Q: One aspartate on a helix of bS16, a bacterial small ribosomal subunit protein, gives this site its character: an arginine from the nanobody reaches it. What surrounds that pair?
The target sequence is: MVVIRLARGGAKNRPFYNIVVTDSRNRRDGRFIERVGFYNPVAAEGSERIRLNSDRLAYWTGVGAQVSDAVAKLLKQQAA
The starting nanobody, numbered sequentially along its chain, is: EVQLVESGGGLVQAGGSLRLSCVASGIDVKYAFLAWYRQPPGNERDWVATIYSSTPLYADSVKGRFTVSRDNAKNTLYLQMNSLEPEDTATYYCWDVLDRIWGQGTLVTVSS

Co-folded model of the target and the binder:
């Protein structure tokens, strides 16, 4: 099953998340199919906190990818 | 509670046009992640189009014939269907991607 989820990167105490398309059977933070954005909760002022590739998100959801709850929250926050 | 209600389906001759509506409540269509799907008789649901942000994306089979748009004042998503073919016969569903809510569907029948 294909899922769009957060994949943690960054350093200890400096979290950074890639928004990735992956097979749900893969371990989190492992292999993924495509990166479709990022979320940097500790972004400095003037730096991008979230970036979304709307076309790729639309494509993957259109072919049946599920959106994880964590990503859904981010997308709702950005859309509102 | 999010609700989606489709309407505008009906019988139409091949080559004709039809506009479907998806009236939303519990969300703001202006900011929503919405899609149109269709289910031909006896088949699985197929993706038709998605709109998130300002740019819609279409399945290859409908590109150039179907157009998605929004009316924010009426909180409604539209699917304008032109140059309809018998293969477009299906029940059409509105889908809220992030809340995982389906509408009840509206039937479109395209006769030859």
């Amino acid at each position: 099953m294909v899922v769009i989820r957060l994949a943690r990167g960054g350093a200890k105490n400096r979290p950074f998340y890639n928004i990735v398309v992956t097979d749900s059977r893969n371990r989190r933070d492992g292999r993924f199919i495509e990166r479709v954005g990022f979320y940097n909760p500790v972004a400095a002022e003037g730096s991008e906190r979230i970036r979304l590739n709307s076309d790729r998100l639309a494509y993957w959801t259109g072919v049946g990818a599920q959106v994880s709850d964590a990503v859904a929250k981010l997308l709702k926050q950005q859309a509102a | 509670e999010v609700q989606l209600v489709e309407s505008g389906g009906g019988l139409v001759q091949a080559g004709g046009s039809l506009r479907l509506s998806c009236v939303a409540s519990g969300i703001d269509v202006k900011y929503a992640f919405l899609a149109w799907y269709r289910q031909p008789p006896g088949n699985e649901r197929d993706w038709v189009a998605t709109i998130y942000s300002s740019t819609p994306l279409y399945a290859d089979s409908v590109k150039g014939r179907f157009t998605v748009s929004r009316d924010n004042a009426k909180n409604t998503l539209y699917l304008q269907m032109n140059s309809l073919e018998p293969e477009d016969t299906a029940t059409y569903y509105c889908w809220d991607v992030l809340d995982r809510i389906w509408g009840q569907g509206t039937l479109v029948t395209v006769s030859s």

A: The aspartate is the target's D69. The binder's R100, in CDR3, forms a salt bridge with it, and the same side chain H-bonds to the backbone of the target's V67. Nearby, binder D99 pairs with target K76. The rest of the site is mostly small or greasy: target L57, A58, T61, L75 and A79, met largely by CDR1 and CDR2. Structures and outcomes alike are computed, not measured, so every binding effect here is a prediction, and whether any design really binds is unknown.

Q: Take Y to T at position 31 first. This CDR1 tyrosine rests against target A79. What does the substitution do?

A: Predicted affinity rises, and T31 joins the running best. The threonine still touches A79, and binder Y52 now also meets target L57. Perhaps a small side chain is enough beside an alanine.

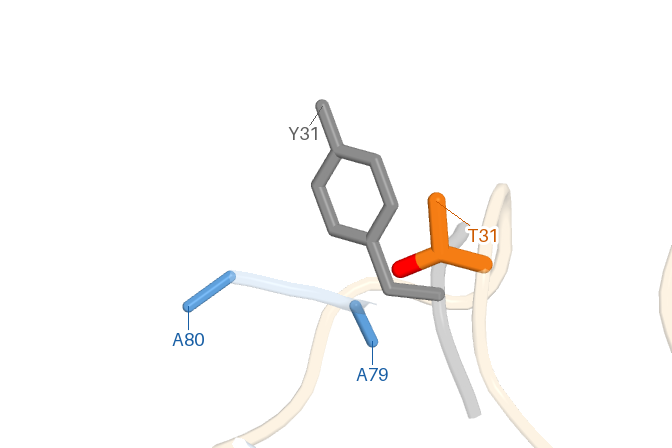
Y to T at position 31, old side chain gray and new one orange, with target A79 and A80 in blue. These views use one predicted model apiece and draw its polar contacts as dashes; the text counts only contacts that most of the models share.

Q: The next round combines three substitutions: L to R at 57, L to V at 98 and R to K at 100. Binder L57, in CDR2, packs against target A58 and Y59; L98, in CDR3, covers V67, A72, L75 and K76; R100 holds D69 and the V67 backbone.

A: Predicted affinity falls sharply, so the running best stays put. The model offers no reliable placement for the new side chains. One plausible factor is a charged arginine replacing a greasy leucine at 57, but the three changes can't be separated.

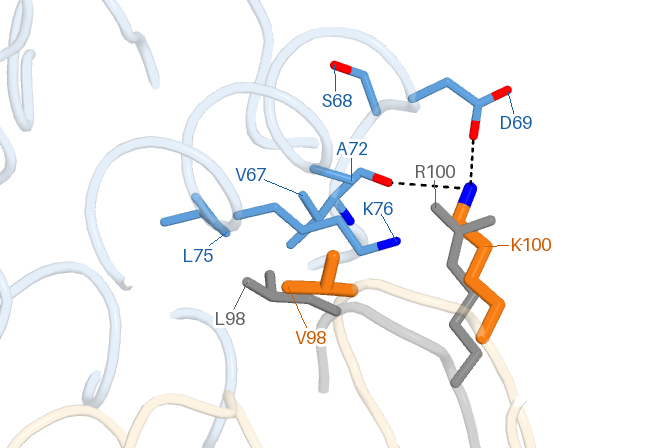
L to V at position 98 and R to K at position 100, near target V67, S68, D69, A72, L75 and K76.

Q: What about T to I at 31, F to G at 33 and L to W at 57 together? T31 touches target A79, F33 in CDR1 fills space against L57, A58 and T61, and binder L57 lies on A58 and Y59.

A: This trio also brings a large predicted loss and is dropped. No dependable pose emerges. Glycine has no side chain to replace the phenylalanine's packing, which may contribute, though the round doesn't isolate it.

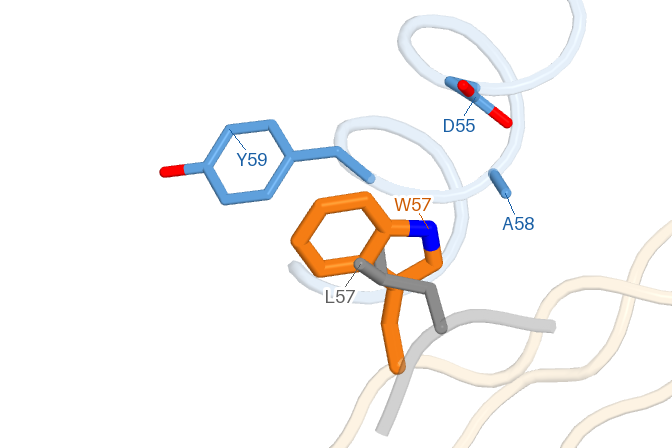
L to W at position 57, beside target D55, A58 and Y59.

Q: Now L to F at position 57 with R to V at 100. The leucine packs on target A58 and Y59; the arginine bridges to D69 and H-bonds to the V67 backbone.

A: Predicted affinity falls sharply again, and neither substitution is kept. The pose is too uncertain to read contacts from. Valine cannot pair with D69's charge, a likely cost, but the larger ring at 57 may share the blame.

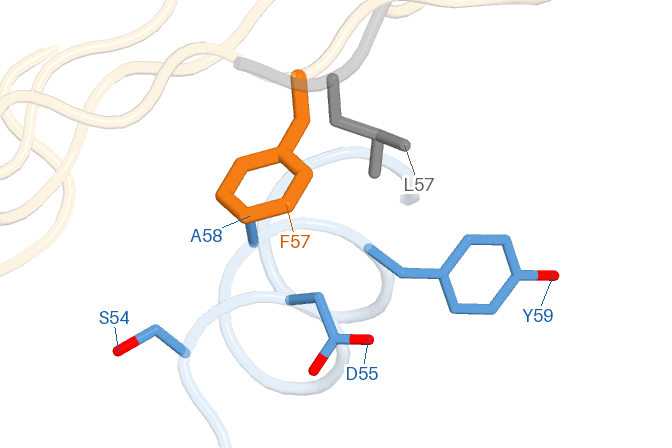
L to F at position 57, with target S54, D55, A58 and Y59.

Q: A single substitution next: T to K at position 50. This CDR2 threonine packs on target A58.

A: It is strongly unfavorable by prediction, so T50 remains. The modelled lysine has no trustworthy position. A long, charged side chain probably suits a spot beside a small alanine poorly.

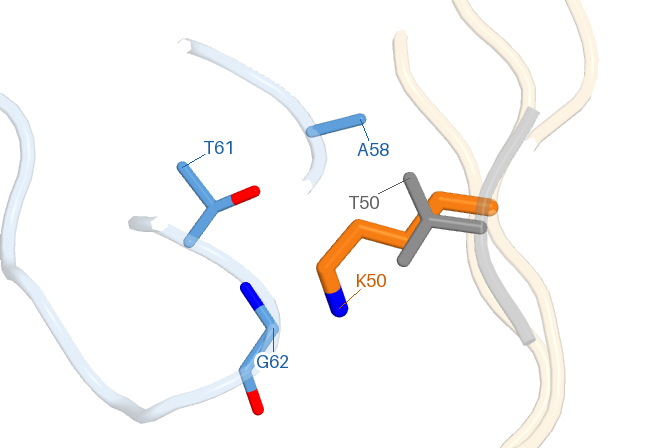
T to K at position 50, facing target A58, T61 and G62.

Q: And V to I at position 97, where the CDR3 valine touches target T61?

A: Predicted affinity falls, less drastically than in the rounds just before, and V97 stays. Again the pose is unclear. The extra bulk of isoleucine may be hard to accommodate next to T61.

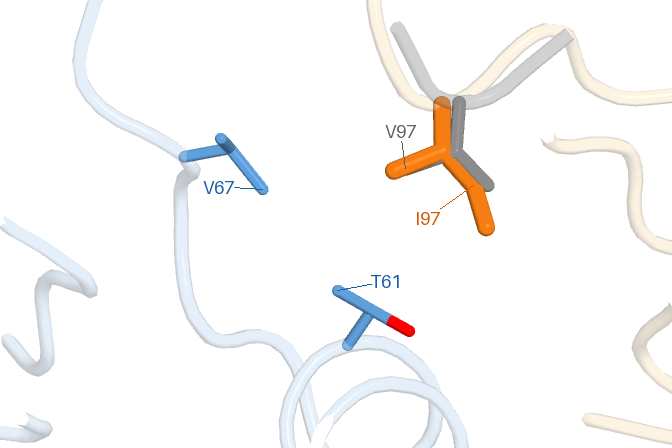
V to I at position 97, with target T61 and V67.

Q: D99, also in CDR3, makes a salt bridge with target K76. What follows from D to I there?

A: A steep predicted drop; the aspartate is retained. The new side chain can't be placed with confidence, but isoleucine carries no charge to answer the lysine, which likely matters.

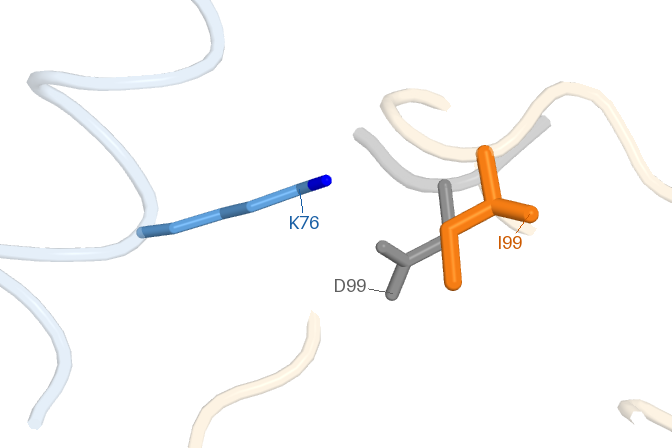
D to I at position 99, opposite target K76.

Q: Consider Y to R at 52 paired with R to Y at 100. Y52, in CDR2, packs on target S54 and L57, while R100 grips D69 and the V67 backbone.

A: Predicted affinity falls by a wide margin, leaving the running best unchanged. No clear pose supports either new residue. The pair removes the positive charge facing D69, a probable cost, yet the loss can't be assigned to one position.

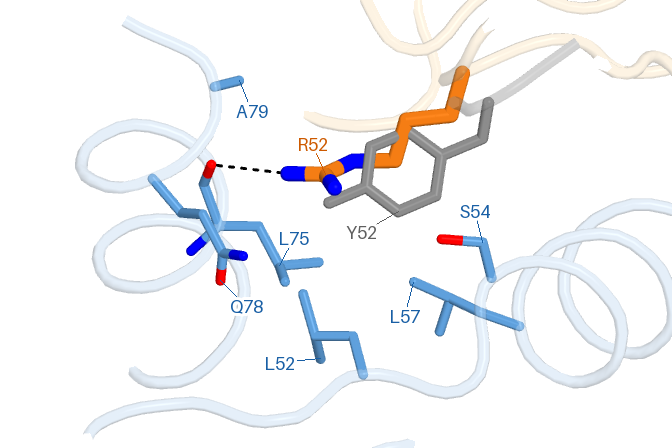
Y to R at position 52, near target L52, S54, L57, L75, Q78 and A79.

Q: Next come L to I at 57 and V to T at 97. The leucine packs on target A58 and Y59, and the valine on T61.

A: Predicted affinity rises sharply, and both substitutions enter the running best. I57 keeps A58 and Y59 and adds target D55; T97 keeps T61. A branched side chain at 57 may fit this patch well, but the two contributions remain entangled.

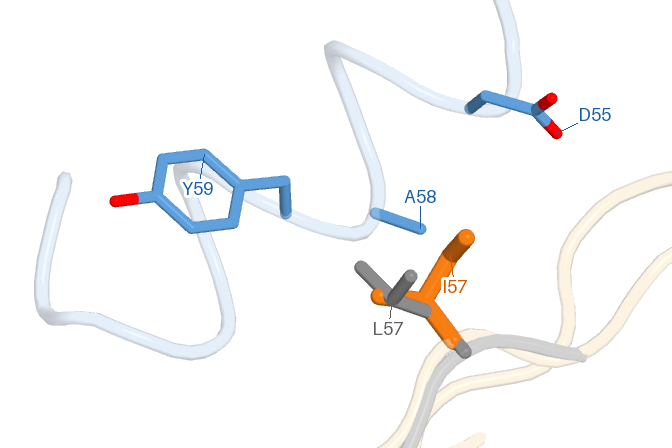
L to I at position 57, against target D55, A58 and Y59.

Q: From there, try T to G at 50, I to P at 57 and D to N at 99. T50 touches target A58, I57 covers D55, A58 and Y59, and D99 bridges to K76.

A: The prediction is much worse, and all three are discarded. The variant's own pose is unreliable. Glycine gives up the threonine's side chain and asparagine the aspartate's charge; either could hurt, as could the proline.

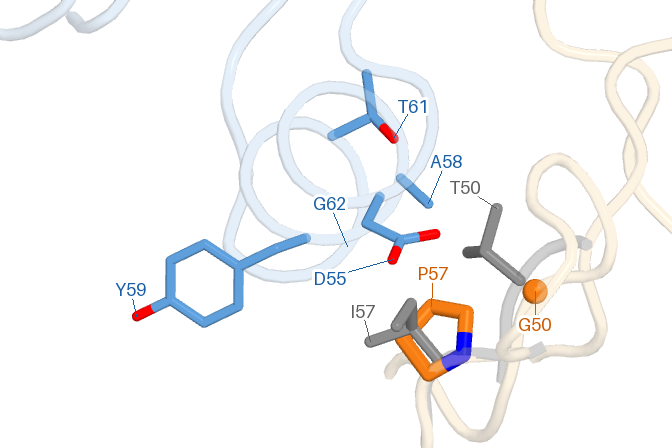
T to G at position 50 and I to P at position 57, laid onto the earlier design's pose, with target D55, A58, Y59, T61 and G62.

Q: The binder's own S54, in CDR2, has no lasting contact with the target. Does S to E there alter anything?

A: Predicted affinity holds about level, so the serine stays. The glutamate finds no lasting contact either, which fits the flat result.

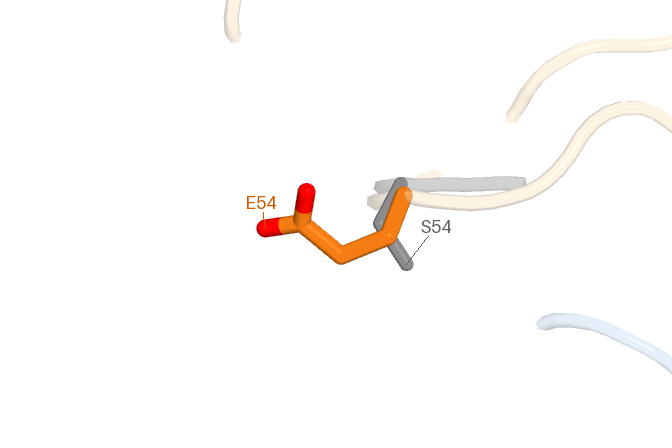
S to E at position 54, with no target residue close enough to be drawn.

Q: Another trio: T to N at 31, I to L at 57 and L to S at 98. T31 touches target A79, I57 packs on D55, A58 and Y59, and L98 lies over A72, L75 and K76.

A: Predicted affinity falls sharply, and none is carried forward. Contacts can't be read from so doubtful a pose. Swapping greasy leucine for small, polar serine at 98 may weaken the packing, though the other two changes cloud the picture.

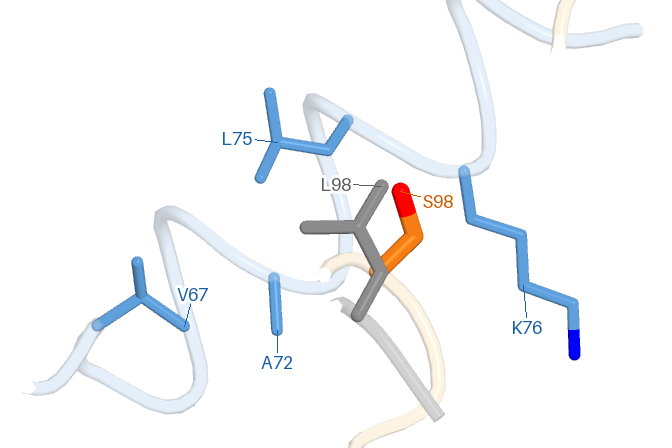
L to S at position 98, among target V67, A72, L75 and K76.

Q: What if F33 alone becomes I? The phenylalanine packs on target L57, A58, T61 and L75.

A: A large predicted loss, so F33 stays. The isoleucine only grazes T61 and L75, and a new touch between binder T55 and target D55 doesn't make up for it. The smaller, non-aromatic side chain probably fills the space less well.

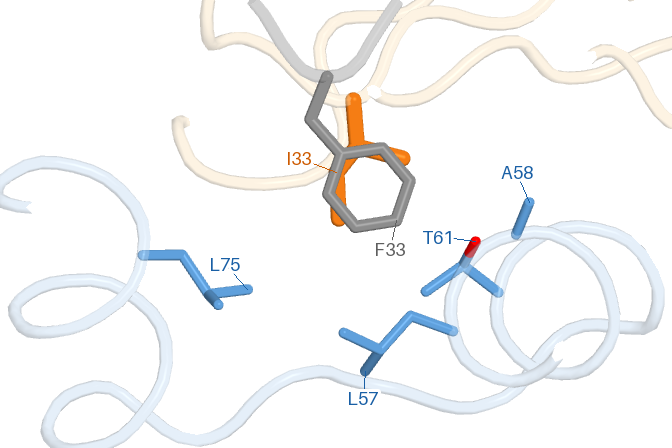
F to I at position 33, with target L57, A58, T61 and L75.

Q: And Y to Q at position 52, where the tyrosine lies against target S54, L57 and L75?

A: Predicted affinity falls sharply; the tyrosine is kept. Q52 has an H-bond to S54 but no longer packs on the two leucines, and F33 loses A58. One polar contact seems a poor trade for the aromatic packing.

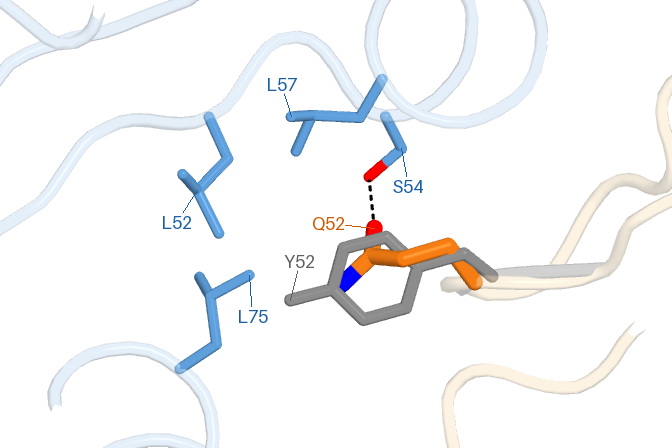
Y to Q at position 52, near target L52, S54, L57 and L75.

Q: T to K at 31, Y to W at 52 and I to V at 57 come together next. The old residues touch target A79; S54, L57 and L75; and D55, A58 and Y59, respectively.

A: Predicted affinity falls, and the running best stands. Yet the contacts look richer: K31 keeps A79 and H-bonds to the A80 backbone, W52 adds L52, and V57 keeps all three partners. Contacts alone don't explain this result.

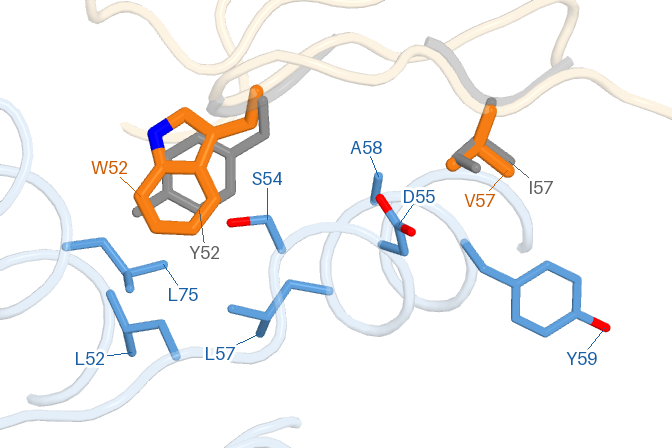
Y to W at position 52 and I to V at position 57, with target L52, S54, D55, L57, A58, Y59 and L75.

Q: Back to D99 and its salt bridge with K76: what does D to T do?

A: It costs a great deal of predicted affinity, and D99 remains. T99 has no lasting target contact. Y52 gains an H-bond to the L75 backbone but stops packing on target L57. Losing the charge pair is the likeliest cause.

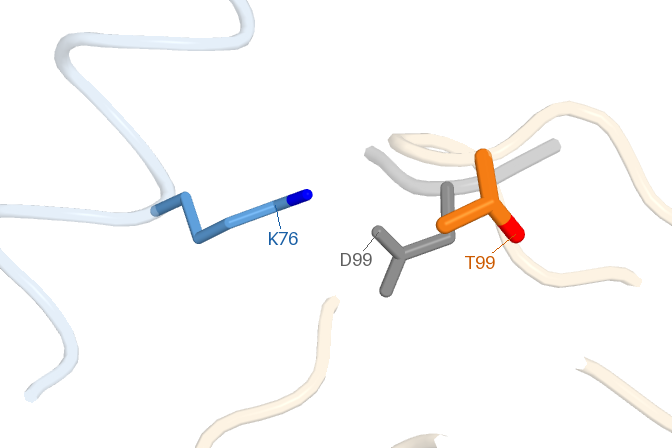
D to T at position 99, opposite target K76.

Q: Now S to R at 53, I to V at 57 and D to Y at 99. S53, in CDR2, only grazes target S54; I57 packs on D55, A58 and Y59; D99 bridges to K76.

A: Predicted affinity rises, and all three join the running best. R53 packs on target L52, V57 keeps its partners, and Y99 lies against K76. A broad aromatic ring may replace the charge pair with packing, but no round isolates any of the three gains.

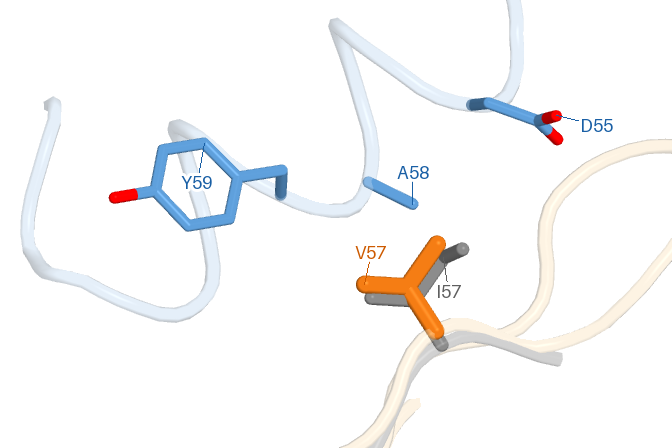
I to V at position 57, beside target D55, A58 and Y59.

Q: Which design is best overall, and what does it carry?

A: That last one, with T31, R53, V57, T97 and Y99 in place of the starting residues. Its predicted affinity is far above the start's, and its modelled interface is confident.
The final sequence is: EVQLVESGGGLVQAGGSLRLSCVASGIDVKTAFLAWYRQPPGNERDWVATIYRSTPVYADSVKGRFTVSRDNAKNTLYLQMNSLEPEDTATYYCWDTLYRIWGQGTLVTVSS

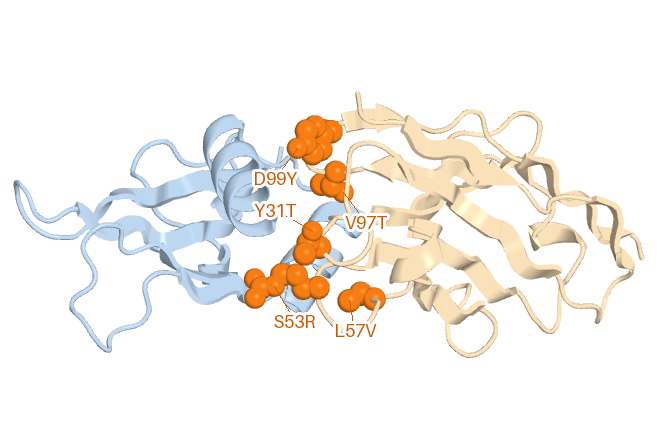
The whole final complex, target pale blue and binder pale orange, with the side chains that differ from the start as orange spheres.

Q: So what does this target want from a binder?

A: The predictions favor an aromatic core: F33 over target L57, A58, T61 and L75, and Y52 over L52, S54, L57 and L75. Isoleucine at 33 and glutamine at 52 each fail alone by prediction. Beside A58, keep T50 small and avoid lysine. At 57, a modest aliphatic side chain suits D55, A58 and Y59; arginine, proline and large aromatics appear only in losing combinations, so the case against them is suggestive.

In CDR3, keep R100 for D69 and the V67 backbone, and L98 for A72, L75 and K76; their replacements all lose, but always in company. At 97, threonine is favored over bulkier isoleucine. Position 99 must engage K76: aspartate does so by charge and tyrosine by packing, while isoleucine and threonine fall sharply. At the edges, a small T31 suits A79, and R53 may help along L52, though it is untested alone.